Side-chain choices for a minibinder against a Mycobacteriales DUF2628 protein

A helical phenylalanine stands amid a cluster of aromatic side chains on the target, a DUF2628 domain-containing protein from Mycobacteriales. A 63-residue minibinder lays two helices across this cluster.

Target sequence: MTDADAPAQLSPSWRQRFAFFDAYGLPSSSPQGRDAIRALPWRDRIRINSNFWAFVFFPFYFFVKGMWRKGLTWAAVAVALATVGVTLDLSDQIARAVGIGLAAAAMTTANYAYYLHVVKGSQSWNVLEGFGRRSAD

Starting binder sequence: SYEEEEVREIARGSLRELDRLEEFFSRELAAARRSGGSKKIIRADEKALAAIRGLKVLLRKFL

The predicted pose of the binder on its target:
């Protein structure tokens, strides 16, 4: 596996996330994954399923972690939605809700995205890579 | 700890990108004002700069 951050060791949180994804893929992707995630303490379930810093630093998190294509996709979606909001004279409250929604979507998808990036060498533009049914074999 | 340093690195990278965005929108706002541009565009640039500056203040707390 190509390691984009080769000189640095993974944090304990990332080691746990990667170990889970190596063994089961996404928690929702199989009965074994669902059983495995349910067996974990609630803090570990949150750690595997979400990435608070991807929310806080949206969309920059992806760029800093080296996921440039996914980062550009998130940024393009954010710009497109912002442009639509300005064109339609939508309220600041709606604009904030849209931004929060995008950041929340990034929060729940970033961990697996980073796993595919680092471990599988993914260069996908698809910010939801791996979350649908897989047809490749 | 590893997590604290990871957060600082992310914050530094994010702040660098926000600096670039601030510079971009500052130039856009100045150009729009000079050309007598649309009030809608000027207001959008002003809102973008206010948001960028506020976010920089917040993110500096993670350094």
């Amino acid at each position: 596996m190509t390691d984009a951050d080769a000189p640095a060791q993974l944090s304990p949180s990332w080691r746990q996330r990667f170990a889970f994804f190596d063994a089961y893929g996404l928690p929702s992707s199989s009965p074994q994954g669902r059983d495995a995630i349910r067996a974990l303490p609630w803090r570990d379930r949150i750690r595997i399923n979400s990435n608070f810093w991807a929310f806080v630093f949206f969309p920059f998190y992806f760029f800093v972690k080296g996921m440039w294509r996914k980062g550009l996709t998130w940024a393009a979606v954010a710009v497109a939605l912002a442009t639509v909001g300005v064109t339609l004279d939508l309220s600041d409250q709606i604009a904030r809700a849209v931004g929060i929604g995008l950041a929340a979507a990034a929060m729940t998808t970033a961990n697996y995205a980073y796993y595919l990036h680092v471990v599988k060498g993914s260069q996908s533009w698809n910010v939801l890579e791996g979350f649908g049914r897989r047809s490749a074999d | 700890s590893y997590e604290e340093e990871e957060v600082r690195e992310i914050a530094r990278g994010s702040l660098r990108e926000l600096d670039r965005l601030e510079e971009f929108f500052s130039r856009e706002l100045a150009a729009a004002r000079r050309s007598g541009g649309s009030k809608k565009i000027i207001r959008a640039d002003e809102k973008a700069l206010a948001a960028i500056r506020g976010l920089k203040v917040l993110l500096r707390k993670f350094l």

That phenylalanine is Phe57, and its neighbours on the target include Trp53, Val56, Phe60, Tyr61 and Val64. The site also offers polar partners in Trp14, Lys65, Asp89 and Asp92. Every structure and outcome here reflects a computed view of the interface, not a laboratory measurement. Each mutant is made from, and compared with, the parent, meaning the best design up to that point. Mutations always refer to the binder.

What does Val7Leu, in the first helix, do to the starting design?

Result: The mutant is predicted to bind far worse. Binder Val7 rests against target Trp53 and Phe57, whereas with leucine the binder cannot be placed reliably. The longer side chain may crowd the rings, though there are no dependable contacts to confirm this. Valine stays.

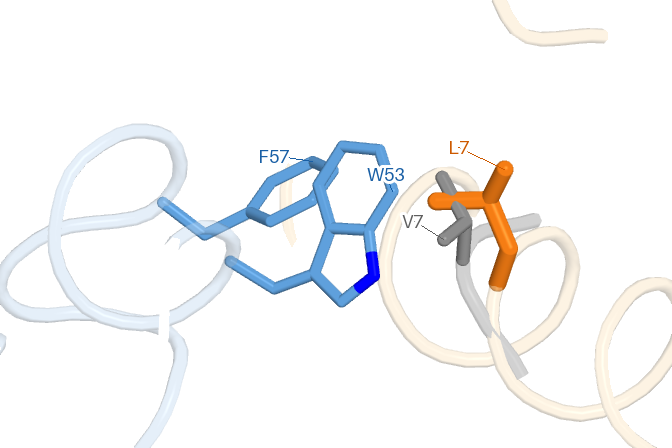
Val7Leu beside target Trp53 and Phe57, with the old side chain gray, the new one orange and target residues blue. Each close-up shows one of several predicted models, with close polar atoms joined by dashes; some don't hold up in repeat predictions, and the text doesn't count them.

How does Ile10Leu, a turn further along, compare?

Result: It is predicted to bind better and becomes the parent. Binder Ile10 contacts target Phe57, Tyr61 and Val64. Leucine keeps these and also reaches target Trp53 and Lys65. The two side chains are the same size, so the gain probably comes from shape, with leucine branching further from the backbone.

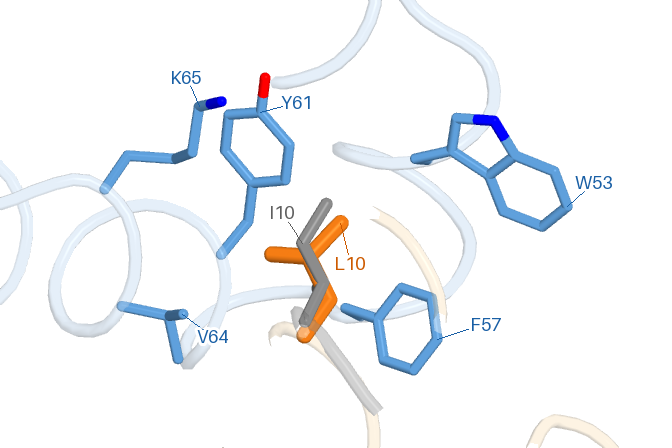
Ile10Leu among target Trp53, Phe57, Tyr61, Val64 and Lys65.

What follows from Phe62Pro, near the end of the second helix?

Result: Predicted binding is far worse, and the parent is kept. Binder Phe62 covers target Trp53, Val56 and Phe57. Proline makes no lasting contact, and binder Val7 loses target Phe57 as well. Besides removing a broad nonpolar surface, proline may distort the end of the helix.

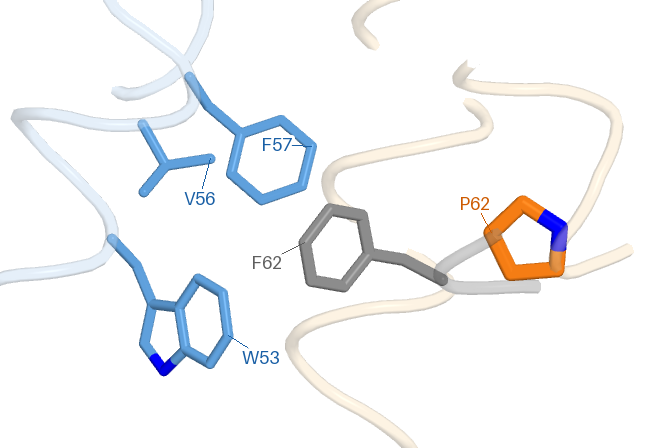
Phe62Pro with target Trp53, Val56 and Phe57.

What is the effect of Glu17Met in the first helix?

Result: This mutant is predicted to bind better, so Met17 is carried forward with Leu10. The glutamate lies against target Phe60, and methionine extends that contact to target Phe63. A flexible, uncharged side chain plausibly suits these rings better than a carboxylate, which is costly to remove from water.

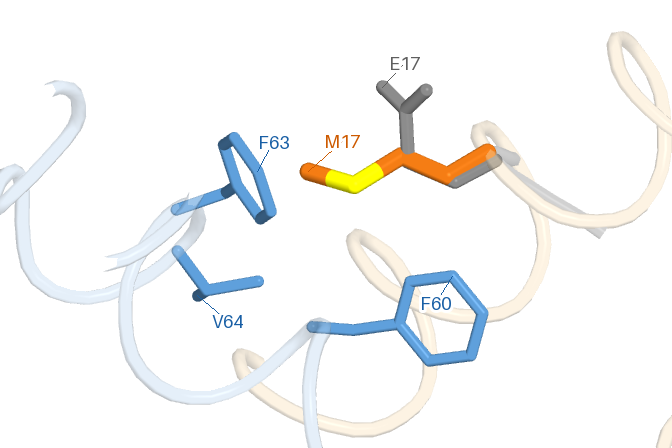
Glu17Met near target Phe60, Phe63 and Val64.

How does the charge reversal Glu6Lys, in the first helix, fare?

Result: It is predicted to bind far worse and is set aside. Binder Glu6 forms a hydrogen bond with target Trp14 and a salt bridge with target Lys65. With lysine, no trustworthy arrangement of the complex emerges. Lysine cannot accept the tryptophan's hydrogen bond and would be expected to repel Lys65.

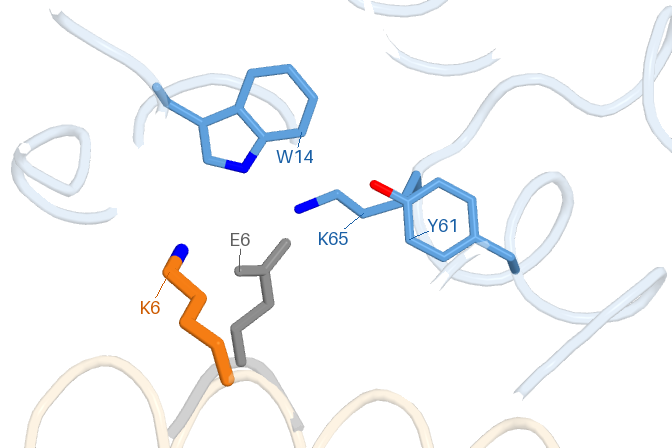
Glu6Lys laid onto the parent's pose, with target Trp14, Tyr61 and Lys65.

What happens when Ser14Thr adds a methyl group in the first helix?

Result: The mutant is predicted to bind worse, and serine stays. Binder Ser14 meets target Phe60, while threonine touches target Phe57 too. However, binder Phe62 loses target Trp53 and Phe57. The added bulk may shift how the helices sit, so that a local gain costs contacts elsewhere.

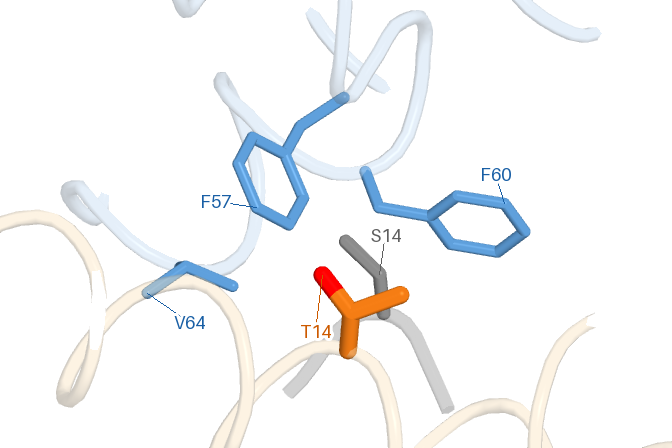
Ser14Thr with target Phe57, Phe60 and Val64.

Where does Glu6Leu rank against the parent?

Result: Far worse binding is predicted, so glutamate is retained. Leucine can reproduce neither the hydrogen bond to target Trp14 nor the salt bridge to target Lys65, and the binder's placement is again uncertain. Since a neutral replacement also fares badly, losing these polar interactions seems a better common explanation than repulsion alone.

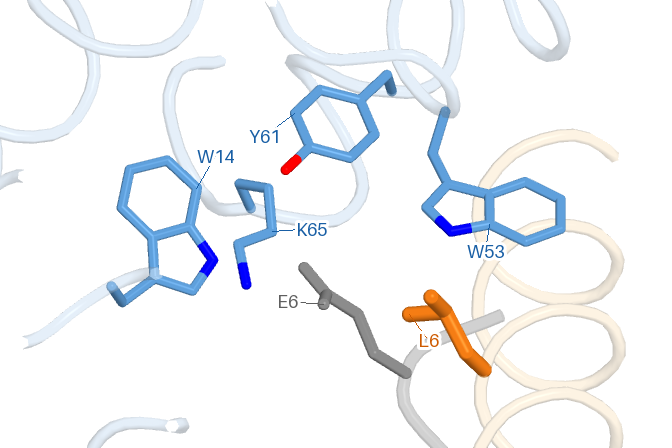
Glu6Leu near target Trp14, Trp53, Tyr61 and Lys65.

What does Glu9Val, also in the first helix, do?

Result: Predicted binding is about the same, and the parent stands. Glutamate and valine each only graze target Val64. This position seems to lie at the rim of the interface, where trading a charge for a small nonpolar group matters little.

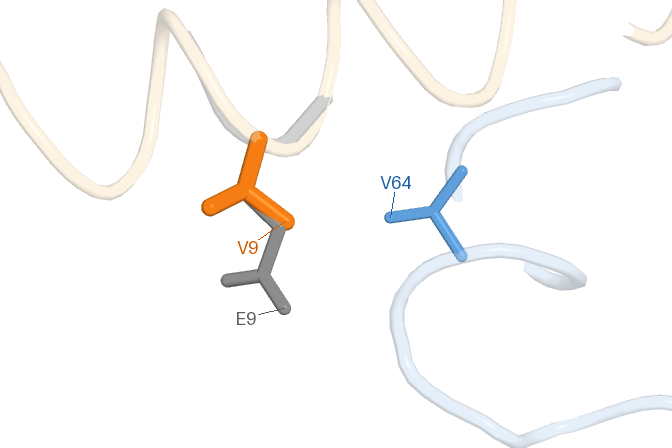
Glu9Val beside target Val64.

How does the design respond when Ala11Gly removes a methyl group from the first helix?

Result: It is predicted to bind worse, so alanine is kept. Binder Ala11 sits against target Phe57, which glycine hardly reaches, and binder Phe62 loses target Trp53 and Phe57. The methyl group may help seat the binder on the ring, and glycine may also loosen the helix.

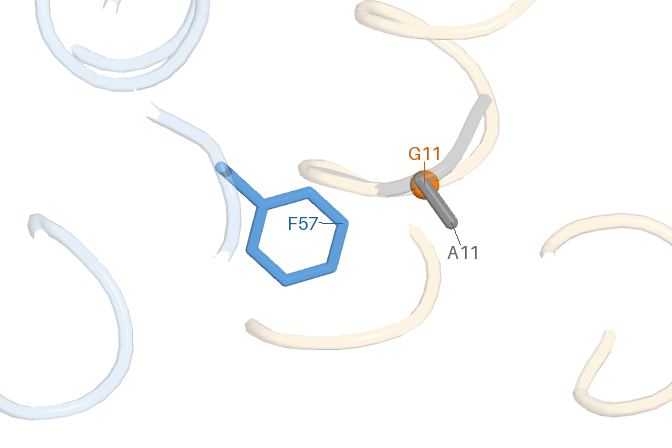
Ala11Gly beside target Phe57.

What comes of Leu10Ser?

Result: The mutant is predicted to bind far worse, and leucine remains. Binder Leu10 spans target Trp53, Phe57, Tyr61, Val64 and Lys65, but serine retains only Phe57. The hydrogen bond from binder Glu3 to target Trp53 also disappears. A small polar group probably leaves this largely nonpolar hollow unfilled.

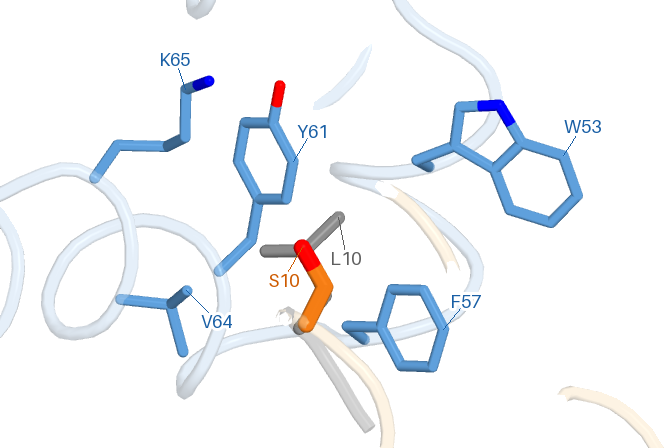
Leu10Ser among target Trp53, Phe57, Tyr61, Val64 and Lys65.

How does Val7Leu fare now that the parent carries Leu10 and Met17?

Result: Again it is predicted to bind far worse and is not kept. Leucine touches target Trp53 and Phe57 just as valine does, but binder Ala11 loses Phe57 and binder Phe62 loses Trp53. This suggests that the larger side chain props its neighbours away from the target.

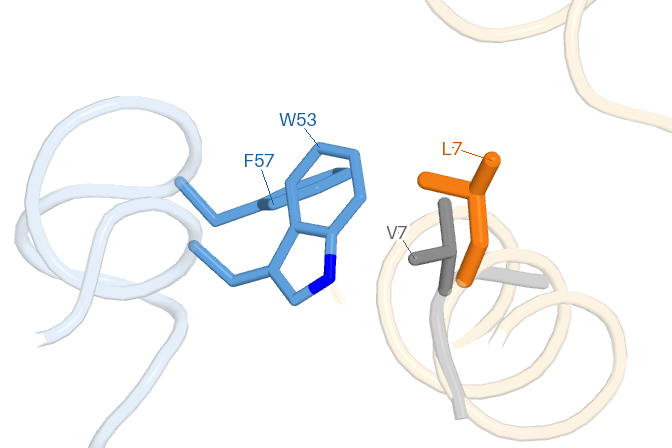
Val7Leu with target Trp53 and Phe57.

What is the effect of Tyr2Ile, at the start of the first helix?

Result: There is no real change in predicted binding, and tyrosine stays. Either side chain lies against Gln9 and Ser11 in a target loop. Binder Glu3 loses its hydrogen bond to target Trp53 without evident cost, which suggests that this bond contributes little.

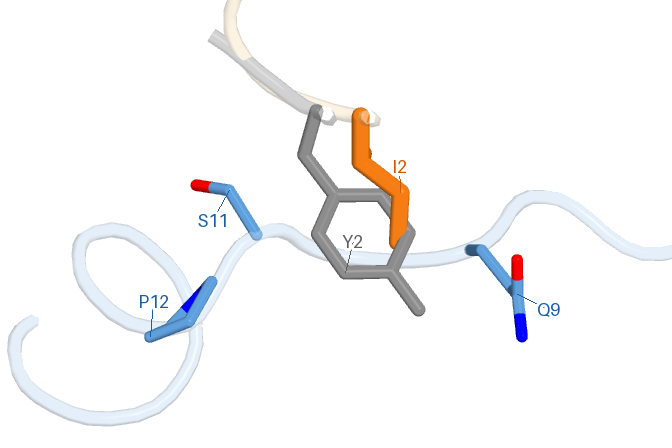
Tyr2Ile near target Gln9, Ser11 and Pro12.

How does Ala11Tyr compare with the parent?

Result: It is predicted to bind far worse, and alanine is retained. Tyrosine still contacts target Phe57, but binder Val7 loses that ring and binder Phe62 loses target Trp53. Binder Glu3 switches its hydrogen bond from target Trp53 to target Ser13. Taken with the glycine mutant, this points to a space that fits about a methyl group.

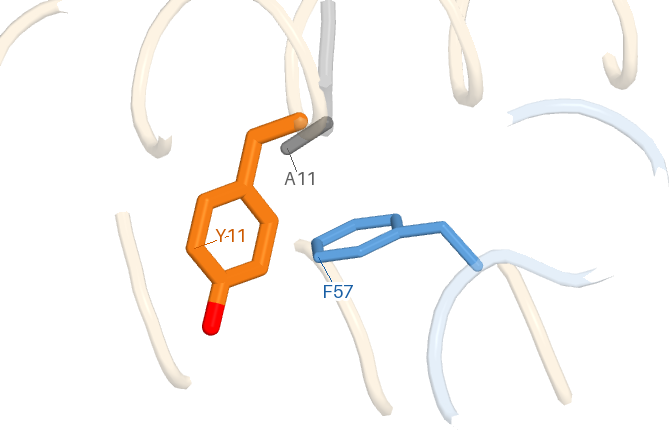
Ala11Tyr beside target Phe57.

What happens with Leu10Pro?

Result: Predicted binding is far worse, so the parent is unchanged. Of leucine's partners, proline keeps only target Phe57 and Tyr61. Binder Glu6 gives up its salt bridge to target Lys65 and gains a hydrogen bond to target Ser11, while binder Glu9 picks up target Lys65 and Val64. Binder Val7 loses target Phe57, and binder Glu3 loses target Trp53. Proline lacks the backbone hydrogen that a helix needs, so a distorted helix could explain this reshuffling.

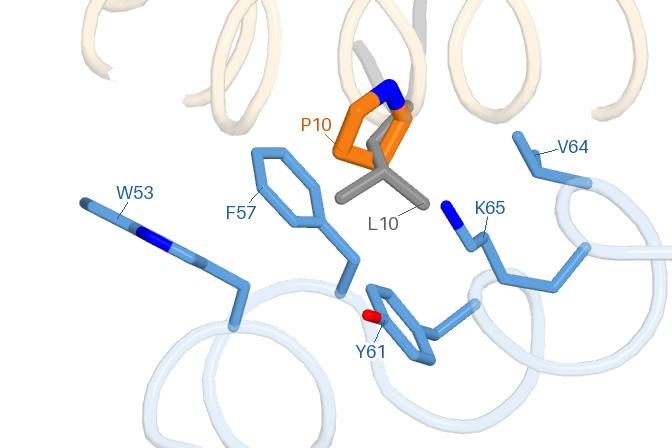
Leu10Pro among target Trp53, Phe57, Tyr61, Val64 and Lys65.

Where does Phe62Gly rank?

Result: This mutant is predicted to bind worse, and phenylalanine stays. Glycine holds none of the ring's contacts with target Trp53, Val56 and Phe57. The missing ring likely hurts both the glycine and proline mutants, and the larger penalty with proline may reflect added backbone strain.

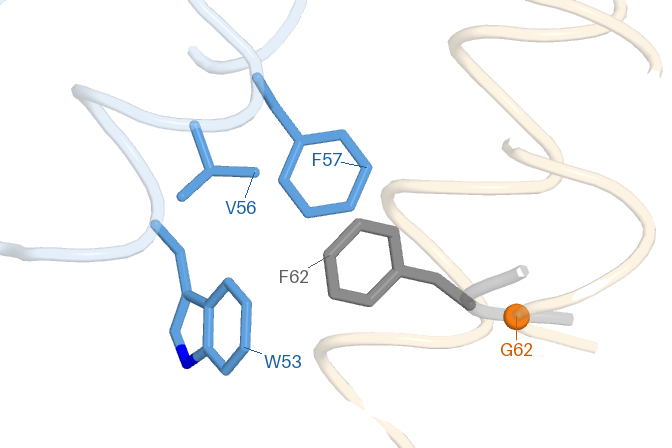
Phe62Gly with target Trp53, Val56 and Phe57.

What does Gly13Leu do in the first helix?

Result: Worse binding is predicted, so glycine is kept. Binder Gly13 only brushes target Val64, whereas leucine settles against it. The contacts do not explain the outcome, a reminder that more nonpolar contact need not improve a design.

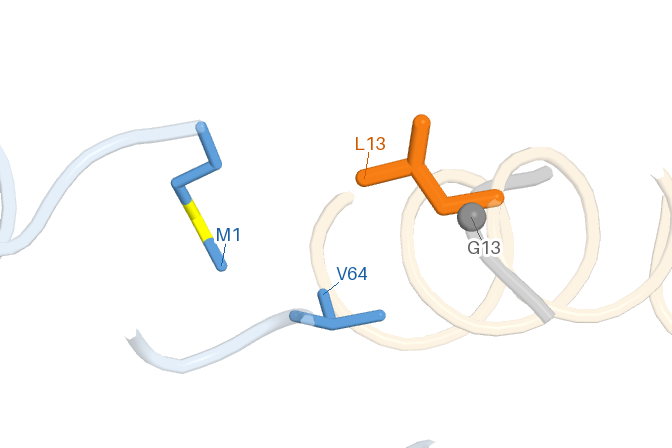
Gly13Leu near target Met1 and Val64.

What does Leu59Tyr do in the second helix?

Result: The mutant is predicted to bind better and becomes the parent. Binder Leu59 contacts target Phe57. Tyrosine keeps that contact, spreads onto target Val56 and Phe60, and forms a hydrogen bond to the backbone of Val56. Both the broader ring and its hydroxyl may help, and this mutant does not separate their effects.

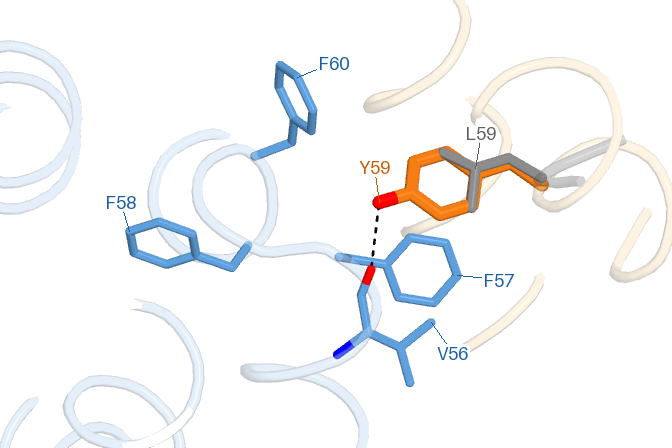
Leu59Tyr with target Val56, Phe57, Phe58 and Phe60.

How does Tyr2Asp fare?

Result: It is predicted to bind about as well as the parent and is not carried forward. In this parent, binder Tyr2 touches target Ser11, while aspartate has no consistent partner. As with isoleucine, the outcome suggests that little depends on this side chain.

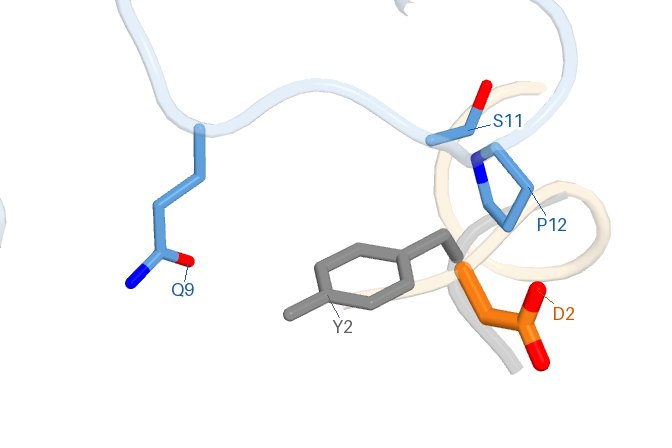
Tyr2Asp near target Gln9, Ser11 and Pro12.

The best design overall is Ile10Leu + Glu17Met + Leu59Tyr. It is predicted to bind far better than the starting design, and its interface is modelled with confidence.

Final binder sequence: SYEEEEVRELARGSLRMLDRLEEFFSRELAAARRSGGSKKIIRADEKALAAIRGLKVLYRKFL

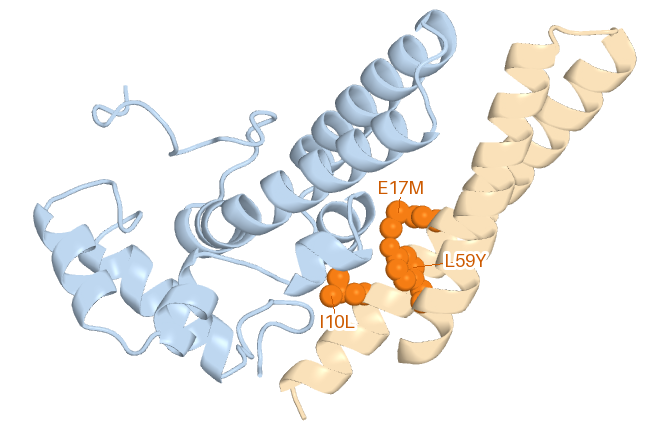
The whole final complex, with the target pale blue, the binder pale orange and the side chains that differ from the start as orange spheres.

Against this target, the predictions favor a close nonpolar fit around target Trp53, Phe57 and Phe60. On the binder, that means leucine at position 10 to fill the hollow beside target Tyr61 and Val64, and methionine at 17 to reach target Phe60 and Phe63. The second helix does best with aromatic rings: tyrosine at 59, which also bonds to the target backbone, and phenylalanine at 62. Glutamate is favored at binder position 6, where it pairs with target Trp14 and Lys65.

In the final model, binder Leu18 and Leu21 also lean on target Phe60, and binder Lys40 and Lys47 form salt bridges with target Asp89 and Asp92, respectively, though no mutant tests their worth. Binder positions 2 and 9 tolerate the replacements tried.

Where the first helix runs close to the target, the predictions favor the binder's compact Val7, Ala11, Gly13 and Ser14. They disfavor extra bulk at those positions, trimming Ala11 to glycine, shrinking Leu10 or Phe62, putting proline at either of those two sites, and giving up the carboxylate of Glu6.